# Side-chain replacements in a minibinder against nitroreductase

Nitroreductase target: MALQGEYAPSTSDWARKQAETIEESGGTTGTSLNGMAVIVLTTVGAKSGKLRKSPLMRVEHDGEYLAVASLGGAPKNPQWYHNVVAHPEVDVRDGEQVGSYTAREISGAERDIWWERAVAAFPNYADYATKTSRVIPLFVLTPNN

Starting binder: QQEEEIDEVLEYAYEILYKIQESSSVVKRRKYKRQIKKELKKKLNNEELEFVIKELEEMVKSKKEQREFIFFILMQVIEEMLQDEDD

Predicted complex (target, then binder):
């Protein structure tokens, strides 16, 4: 039950090119960065209602994914964070598999557990957390079955 | 008009960051950093610019594998900083 709507690409967007490479190959190319797996998150634009695609580092546990709003430790959240808050139904492409998910922002002990998984998958997240005073938002993505 | 101007800045940023990623010369990488800093200063606020400059400094001094990783992250950051917060 994939998201429906108009896709709004930017012709100069590097992230767009990464996501499009993955999507155009059907999930067979562009799916890694420095040996670490990359997924594509599709969100509904908070204001435009258009579909946006964001490449994210793959963090997965028992069929759920984690979306980490790190933006490299920059001082503000990425725009897809606001899209997910407004529209928590998202798609995840993991290689050749595409599915529908519901996002839930997590806190407390649940956040601590998932953060450890995120850092294990991508150690740079620990460094990013030191670059900003904002608490990096985490969303657990639960499959819609 | 404004969207076309932002796209031109993003294409320029991509080109310059790619040159920093690929250049084995620290001197050339510093030159490219100064070039893109000049253009981004016109578009970014002080906090955003400070963050990007710090990342560029790390990119300039890093080995190619780390430069490739910083390129991936920094292009996303620059794009987000230049986008309208409404999408």
């Amino acid at each position: 039950m994939a998201l429906q709507g108009e896709y709004a690409p930017s012709t100069s967007d590097w992230a767009r090119k990464q996501a499009e490479t993955i999507e155009e190959s059907g999930g067979t190319t562009g799916t890694s960065l420095n040996g670490m797996a990359v997924i594509v998150l599709t969100t509904v634009g908070a204001k435009s209602g258009k579909l946006r695609k964001s490449p994210l580092m793959r963090v997965e546990h028992d069929g759920e994914y984690l979306a980490v709003a790190s933006l490299g430790g920059a001082p503000k959240n990425p725009q897809w964070y606001h899209n997910v808050v407004a529209h928590p139904e998202v798609d995840v492409r993991d290689g050749e598999q595409v599915g529908s998910y519901t996002a839930r922002e997590i806190s407390g002990a649940e956040r601590d557990i998932w953060w450890e998984r995120a850092v294990a998958a991508f150690p740079n997240y620990a460094d990013y957390a030191t670059k900003t005073s904002r608490v990096i938002p985490l969303f657990v993505l639960t499959p819609n079955n | 008009q404004q969207e076309e101007e932002i796209d031109e800045v993003l294409e320029y940023a991509y080109e310059i960051l790619y040159k920093i990623q690929e250049s084995s010369s620290v001197v050339k990488r510093r030159k490219y950093k100064r070039q893109i800093k000049k253009e981004l200063k016109k578009k970014l606020n002080n906090e955003e610019l400070e963050f990007v400059i710090k990342e560029l400094e790390e990119m300039v001094k890093s080995k190619k594998e780390q430069r490739e990783f910083i390129f991936f992250i920094l292009m996303q950051v620059i794009e987000e900083m230049l986008q309208d917060e409404d999408d």

All structures and binding effects described here are computed predictions, and none has been measured.

## F51→L/D87→N

The starting binder is the first reference. Its F51, in helix 3, rests on target G73, A74, P75 and K131. Its terminal D87 forms a salt bridge with target R52 and hydrogen bonds with A46 and S48. If F51→L/D87→N is tested, it should come out behind the reference. The variant cannot be placed reliably on the target. Losing the aromatic face, the charge or both could be responsible.

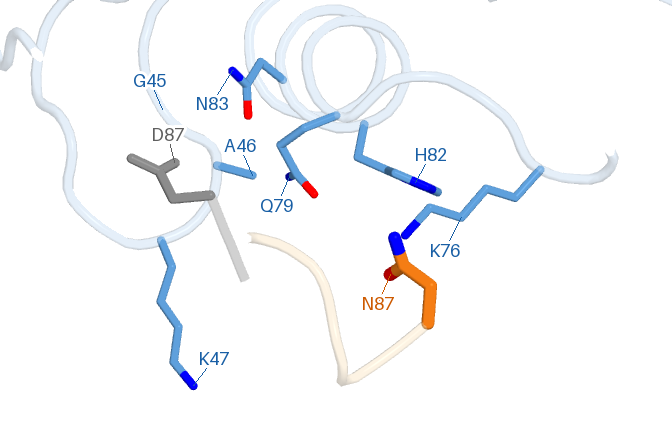
D87→N, laid onto the earlier pose near target G45, A46 and K47, with the old side chain gray, the new one orange and target residues blue. These views use one predicted model apiece and draw its polar contacts as dashes; the text goes by what most predictions agree on, which may be fewer bonds.

## F51→K/D86→T

Binder F51 is replaced again, together with the tail residue D86, which pairs with target K47. Should these replacements be made, recognition is predicted to deteriorate sharply. No dependable binding mode emerges. Lysine would bring positive charge near target K131, while threonine cannot form the salt bridge, and either could contribute.

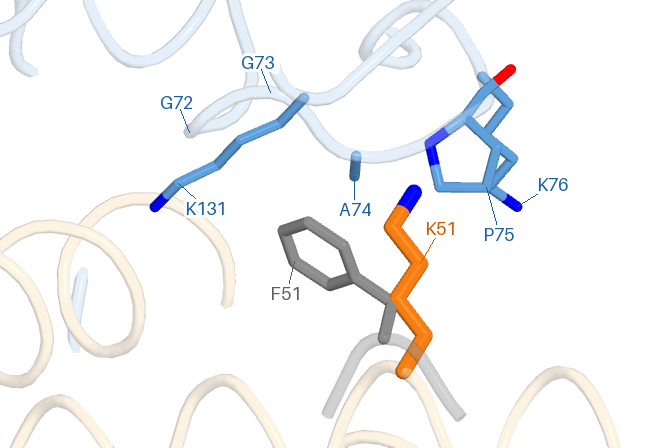
F51→K, laid onto the earlier pose beside target G73, A74, P75 and K131.

## F71→V/E79→D

In binder helix 4, F71 leans on target W14, and E79 lies near the like charge of target D13. With F71→V/E79→D on the binder, predicted binding is about flat against the reference. V71 makes no lasting contact, and D79 only grazes target S10. The ring at 71 appears dispensable, unless moving the acid offsets its loss.

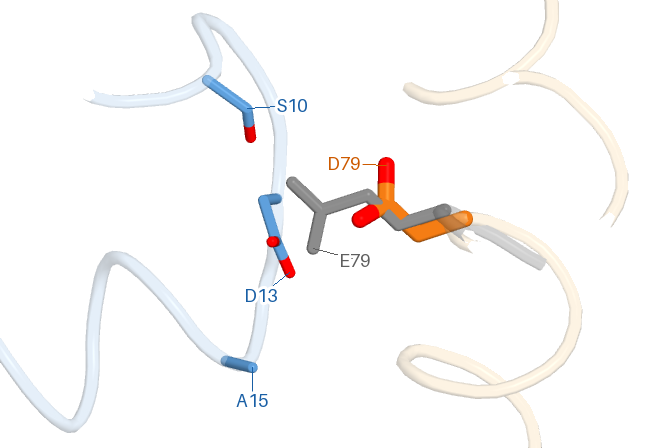
E79→D with target S10, D13 and A15.

## V77→L/E79→A

Binder V77 meets target L71, and E79 is the acid near target D13. Taken as a whole, the V77→L/E79→A variant may well bind less tightly than the reference, according to the model. L77 still meets L71 and A79 touches target A15, but binder F71 leaves W14. The larger leucine may shift the helix, although the contacts do not settle the cause.

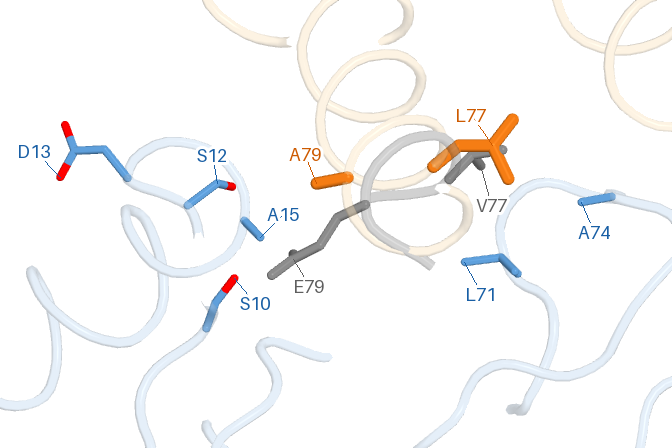
V77→L/E79→A with target S12, D13, A15, L71 and A74.

## L10→D/E11→D

In binder helix 1, L10 touches target S12 and E11 brushes target T11. Following L10→D/E11→D, predicted binding is essentially unaltered. Neither aspartate holds a contact, which suggests that these peripheral positions contribute little here.

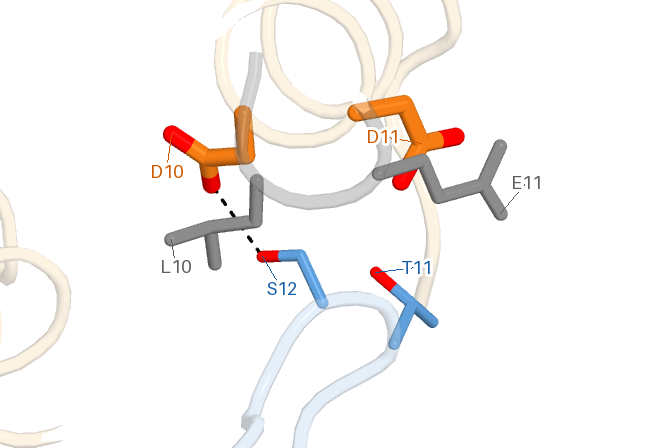
L10→D/E11→D with target T11 and S12.

## E48→L/F69→H

Binder E48, in helix 3, just reaches target K76. F69, in helix 4, lies against target L33, F122, N124 and Y128. Under E48→L/F69→H, the computed affinity hardly moves. L48 settles on target P75 and K76, while H69 trades hydrophobic contacts for hydrogen bonds to N124 and Y128. Gains and losses may cancel.

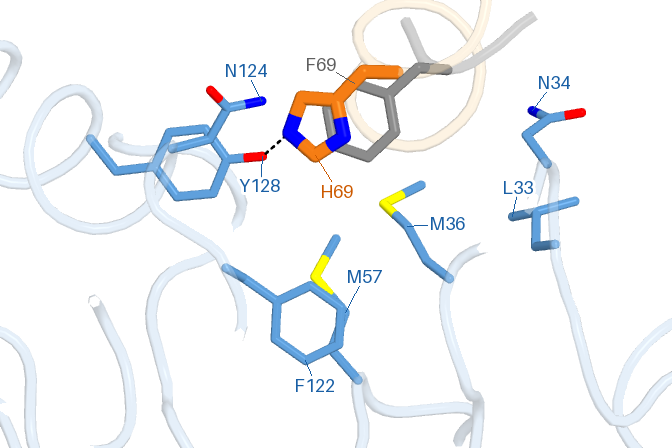
F69→H among target L33, F122, N124 and Y128.

## E48→W/E79→S

This variant removes both the binder glutamate at the edge of target K76 and the one near target D13. If E48→W/E79→S is tested, it should come out ahead, and it becomes the reference. W48 spreads over target L71, A74 and K76, while S79 lightly touches D13 and W14. The broad indole probably suits this loop, and serine removes a repulsion. Neither can take sole credit, especially as alanine also removed that charge in a variant that fell behind.

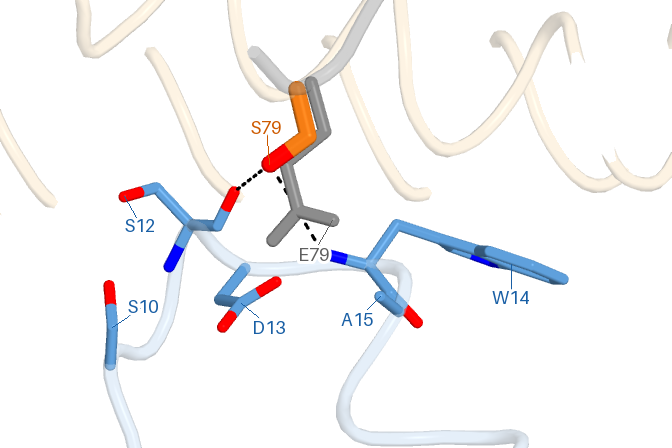
E79→S with target S12, D13, W14 and A15.

## L10→I/Q83→R

Binder L10 now touches target S12 and W14, and Q83, in the binder's tail, skims target S10 and D13. Should L10→I/Q83→R be made, recognition is expected to continue about unaltered. Both new side chains only brush S12. The arginine forms no salt bridge with D13, so its charge seems to go unused.

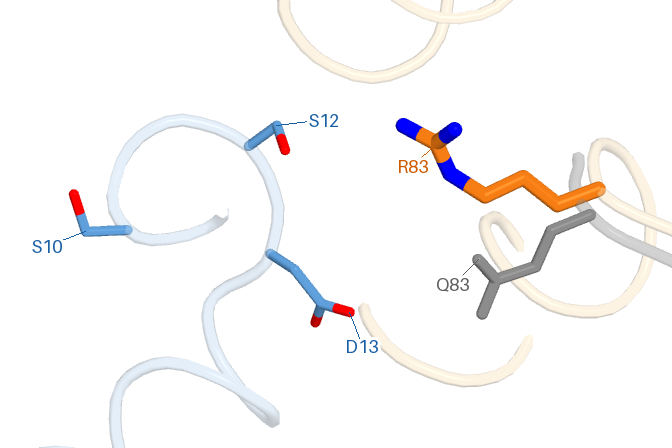
Q83→R with target S10, S12 and D13.

## I73→N/M75→D

In binder helix 4, I73 contacts target L71, G72 and Y128, and M75 rests on target W14. With I73→N/M75→D on the binder, predicted binding is far up, and this variant becomes the reference.

N73 stays against G72 and hydrogen-bonds to Y128. D75 hydrogen-bonds to the backbone of target D13, W14 and A15, where a helix begins. The first turn of a helix exposes backbone NH groups and carries partial positive charge, so a short carboxylate can cap it. That is a plausible source of the gain, though the two replacements are not separated.

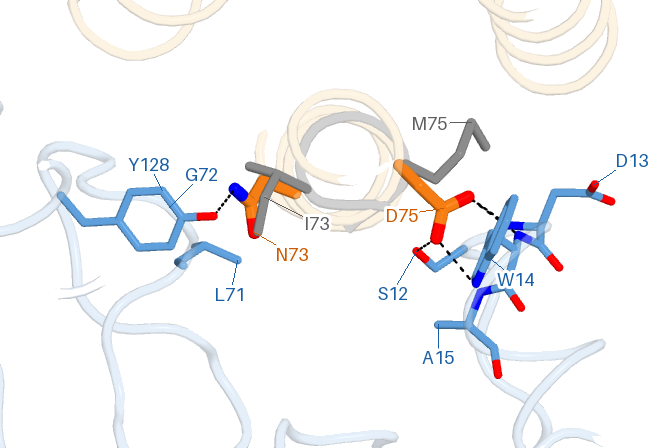
I73→N/M75→D with target S12, D13, W14, A15, G72 and Y128.

## F72→A/Q83→Y

Binder F72, in helix 4, contacts target W14, L33 and P55, while Q83 now hydrogen-bonds to target T11. Taken together, F72→A/Q83→Y may well give tighter predicted binding, and the variant is carried forward as the reference. A72 keeps only W14, and Y83 lies against T11. Binder Y14 gains contact with target W14 and K17, and binder Q76 with S12. Removing the bulky ring may let neighbours settle closer, but the tyrosine could also contribute.

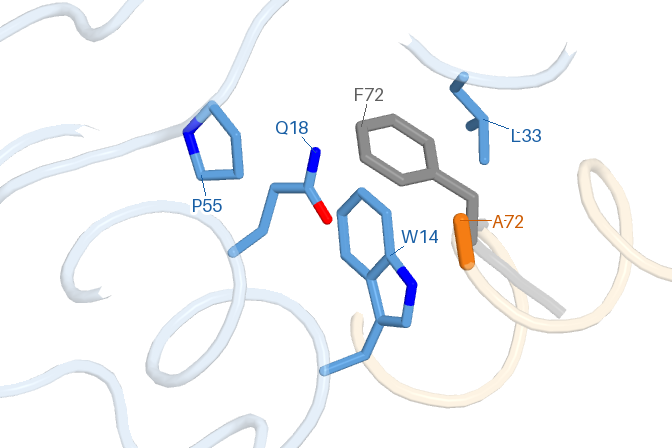
F72→A with target W14, Q18, L33 and P55.

## L10→Y/E68→L

Binder L10 now touches target T11, and E68, in helix 4, hydrogen-bonds to target N34. Following L10→Y/E68→L, modelled binding is about unchanged. Y10 bonds to the backbone of target D13, and L68 turns to target L33. The new contacts may simply balance those surrendered.

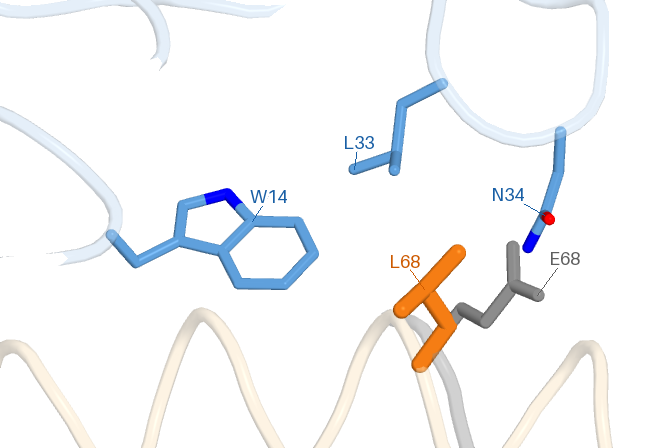
E68→L with target W14, L33 and N34.

## F69→I/Q76→I

In helix 4, binder F69 covers target L33, N34, M36 and F122, while Q76 lies against target S12, W14 and A15. Under F69→I/Q76→I, predicted affinity moves downward. I69 retains only F122. I76 keeps the glutamine's partners and adds target L71, but binder Y14 loses its hold on the target. A smaller residue at 69 or a branched one at 76 may disturb the fit.

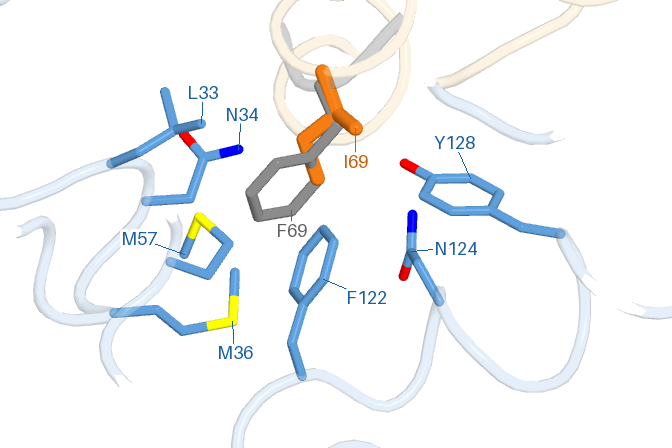
F69→I with target L33, N34, M36 and F122.

## L10→D/Q76→F

Binder L10 borders target T11, and Q76 sits by target S12, W14 and A15. If L10→D/Q76→F is tested, it should come out far behind the reference. D10 approaches the like charge of target D13. F76 reaches target L71, P78 and W80 but leaves W14 and A15, and binder Q66 loses its bond to N124. Since aspartate at 10 was tolerated earlier, the ring is suspect, although the new repulsion may add to the cost.

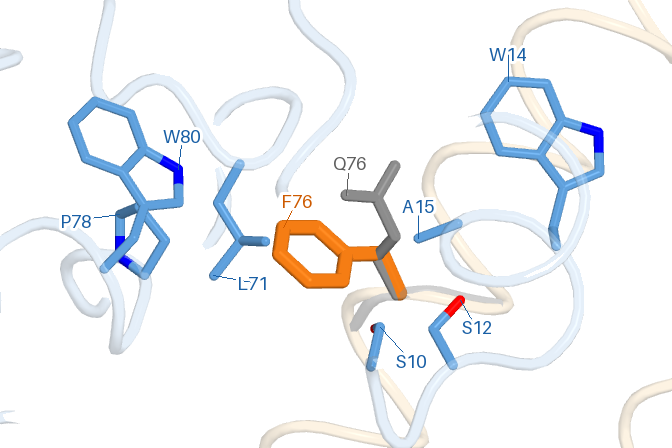
Q76→F with target S12, W14, A15, L71, P78 and W80.

## E68→L/F69→I

Two replacements seen separately now meet: binder E68 gives up its bond to target N34, and F69 its aromatic cover of the L33 and F122 patch. Should E68→L/F69→I be made, recognition is predicted to stay much the same. L68 contacts target W14 and L33, and I69 contacts L33 and F122. The aliphatic pair seems an adequate substitute, which points tentatively to Q76→I as the liability in F69→I/Q76→I.

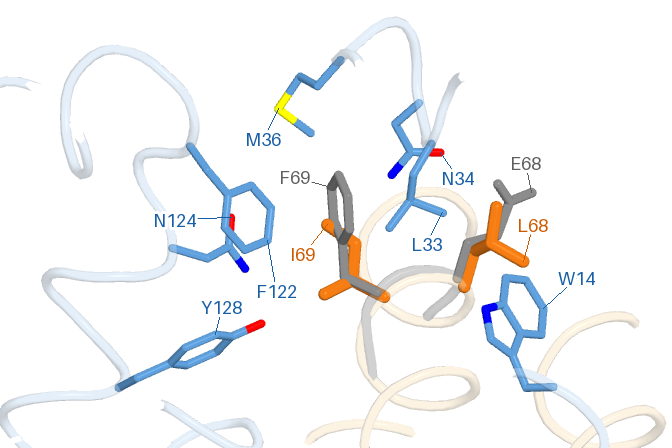
E68→L/F69→I with target W14, L33, N34 and F122.

## Y14→K/F69→V

Binder Y14, in helix 1, lies against target D13, W14 and K17, and F69 spans target L33, N34, M36 and F122. With Y14→K/F69→V on the binder, computed binding is down against the reference. K14 finds no stable partner, V69 keeps only L33 and N34, and binder E65 and E68 lose their bonds to N34. Lysine may be unwelcome near target K17, and valine may be too short to reach F122.

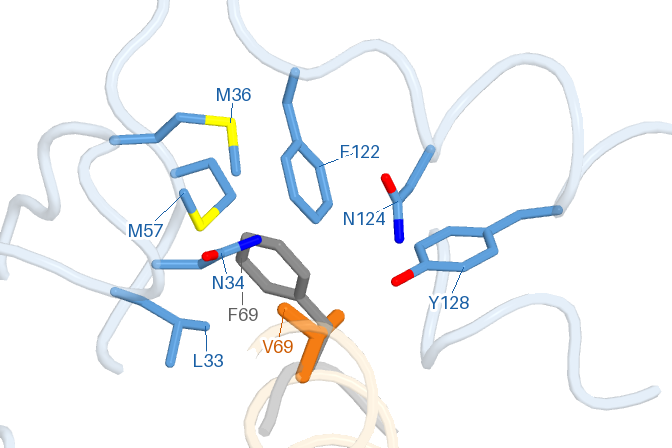
F69→V with target L33, N34, M36 and F122.

## E68→L/Q76→E

Binder E68 bonds to target N34, and Q76 adjoins target S12, W14 and A15. The E68→L/Q76→E variant may well bind less tightly than the reference, by prediction. L68 again meets target W14 and L33, while E76 touches only L71. Because E68→L appears in two level variants, the glutamate is the likelier cause. Its charge may be poorly placed beside binder D75 and E80.

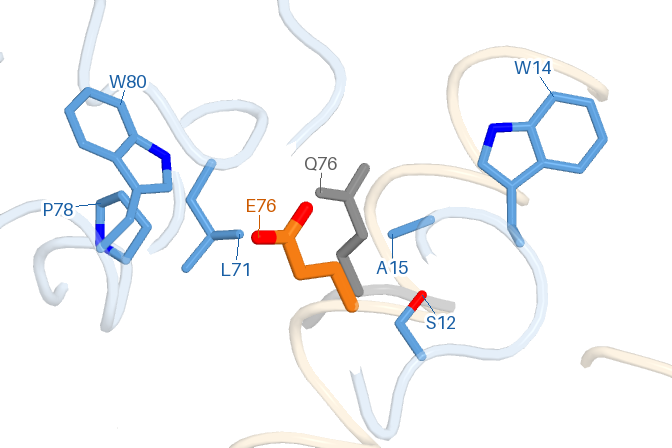
Q76→E with target S12, W14, A15 and L71.

## Y14→R/D75→R

Binder Y14 lies on target D13, W14 and K17, while D75 bonds to target S12 and the backbone of D13 and W14. Following Y14→R/D75→R, predicted binding is greatly reduced. Neither arginine keeps a contact. Although D13 is acidic, this site seems to favor an acceptor for its backbone NH groups, a role arginine cannot fill. Losing the tyrosine may compound the effect.

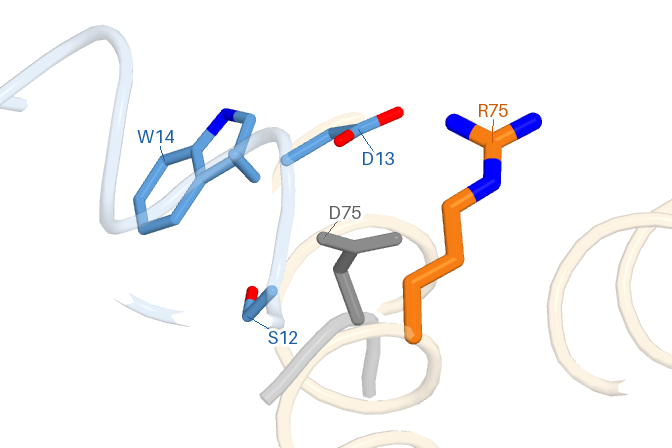
D75→R with target S12, D13 and W14.

## E55→P/Q66→R

Binder E55, in helix 3, forms a salt bridge with target K131, and Q66, in helix 4, hydrogen-bonds to target N124. Under E55→P/Q66→R, the modelled affinity moves steeply downward. P55 is out of contact, R66 only skims N124, and binder W48 leaves L71. Beyond the lost polar bonds, proline probably distorts the helix that carries W48 and F51.

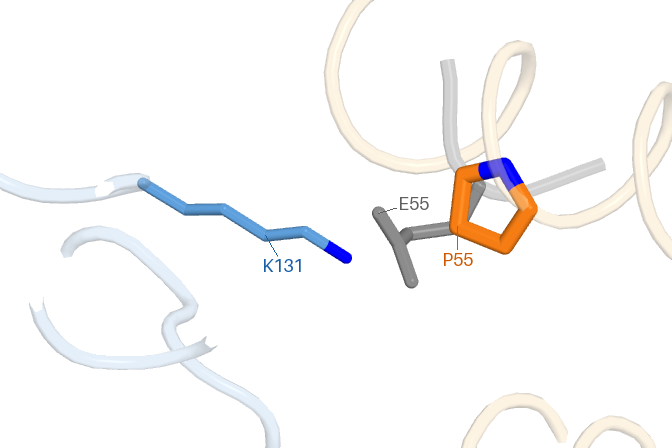
E55→P with target K131.

## V77→R/Y83→N

Binder V77 sits against target L71, and Y83 against target T11. If V77→R/Y83→N is tested, it should come out far behind the reference. The model finds no trustworthy arrangement for the complex. A long, charged side chain probably fits badly against L71, although the loss of tyrosine may also matter.

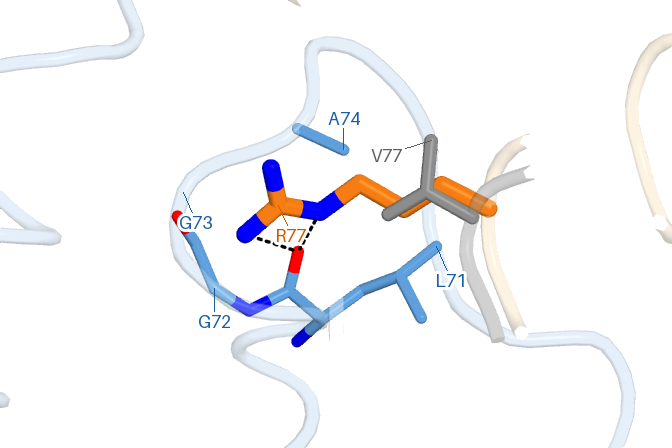
V77→R with target L71, G72, G73 and A74.

## The resulting binder

The best design overall carries E48→W/F72→A/I73→N/D75 in place of M75/E79→S/Q83→Y. It is predicted to bind far better than the starting binder, with a confidently modelled interface.

Final binder: QQEEEIDEVLEYAYEILYKIQESSSVVKRRKYKRQIKKELKKKLNNEWLEFVIKELEEMVKSKKEQREFIFANLDQVISEMLYDEDD

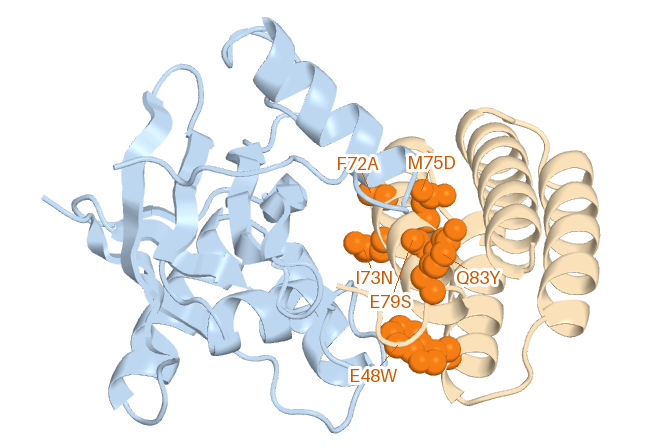
The final complex, with the target pale blue, the binder pale orange and side chains that differ from the start as orange spheres.

## What the predictions favor

Because replacements come in pairs, preferences at single positions remain inferences. Binder helix 4 carries most of the interface. Around target T11 to A15, the predictions favor aspartate at 75 to accept backbone hydrogen bonds, glutamine at 76, and small residues at 72 and 79. In the final model, binder S79 bonds to target T11 and S12, while tyrosines at 14 and 83 flank this region. Asparagine at 73 suits target Y128, and compact valine at 77 and glutamate at 80 lie against L71.

The target loop from L71 to K76 is well served by aromatic residues at binder 48 and 51. The best design also retains the salt bridges from binder E55 to target K131 and from binder D87 to target R52, and the bond from Q66 to target N124. Binder positions 10, 68 and 69 are more permissive, as are 11 and 71 in the starting design.

The predictions argue against positive charge at binder 14, 51, 75 or 77, proline in helix 3, removing the tail's acids, and branched, aromatic or acidic residues at 76.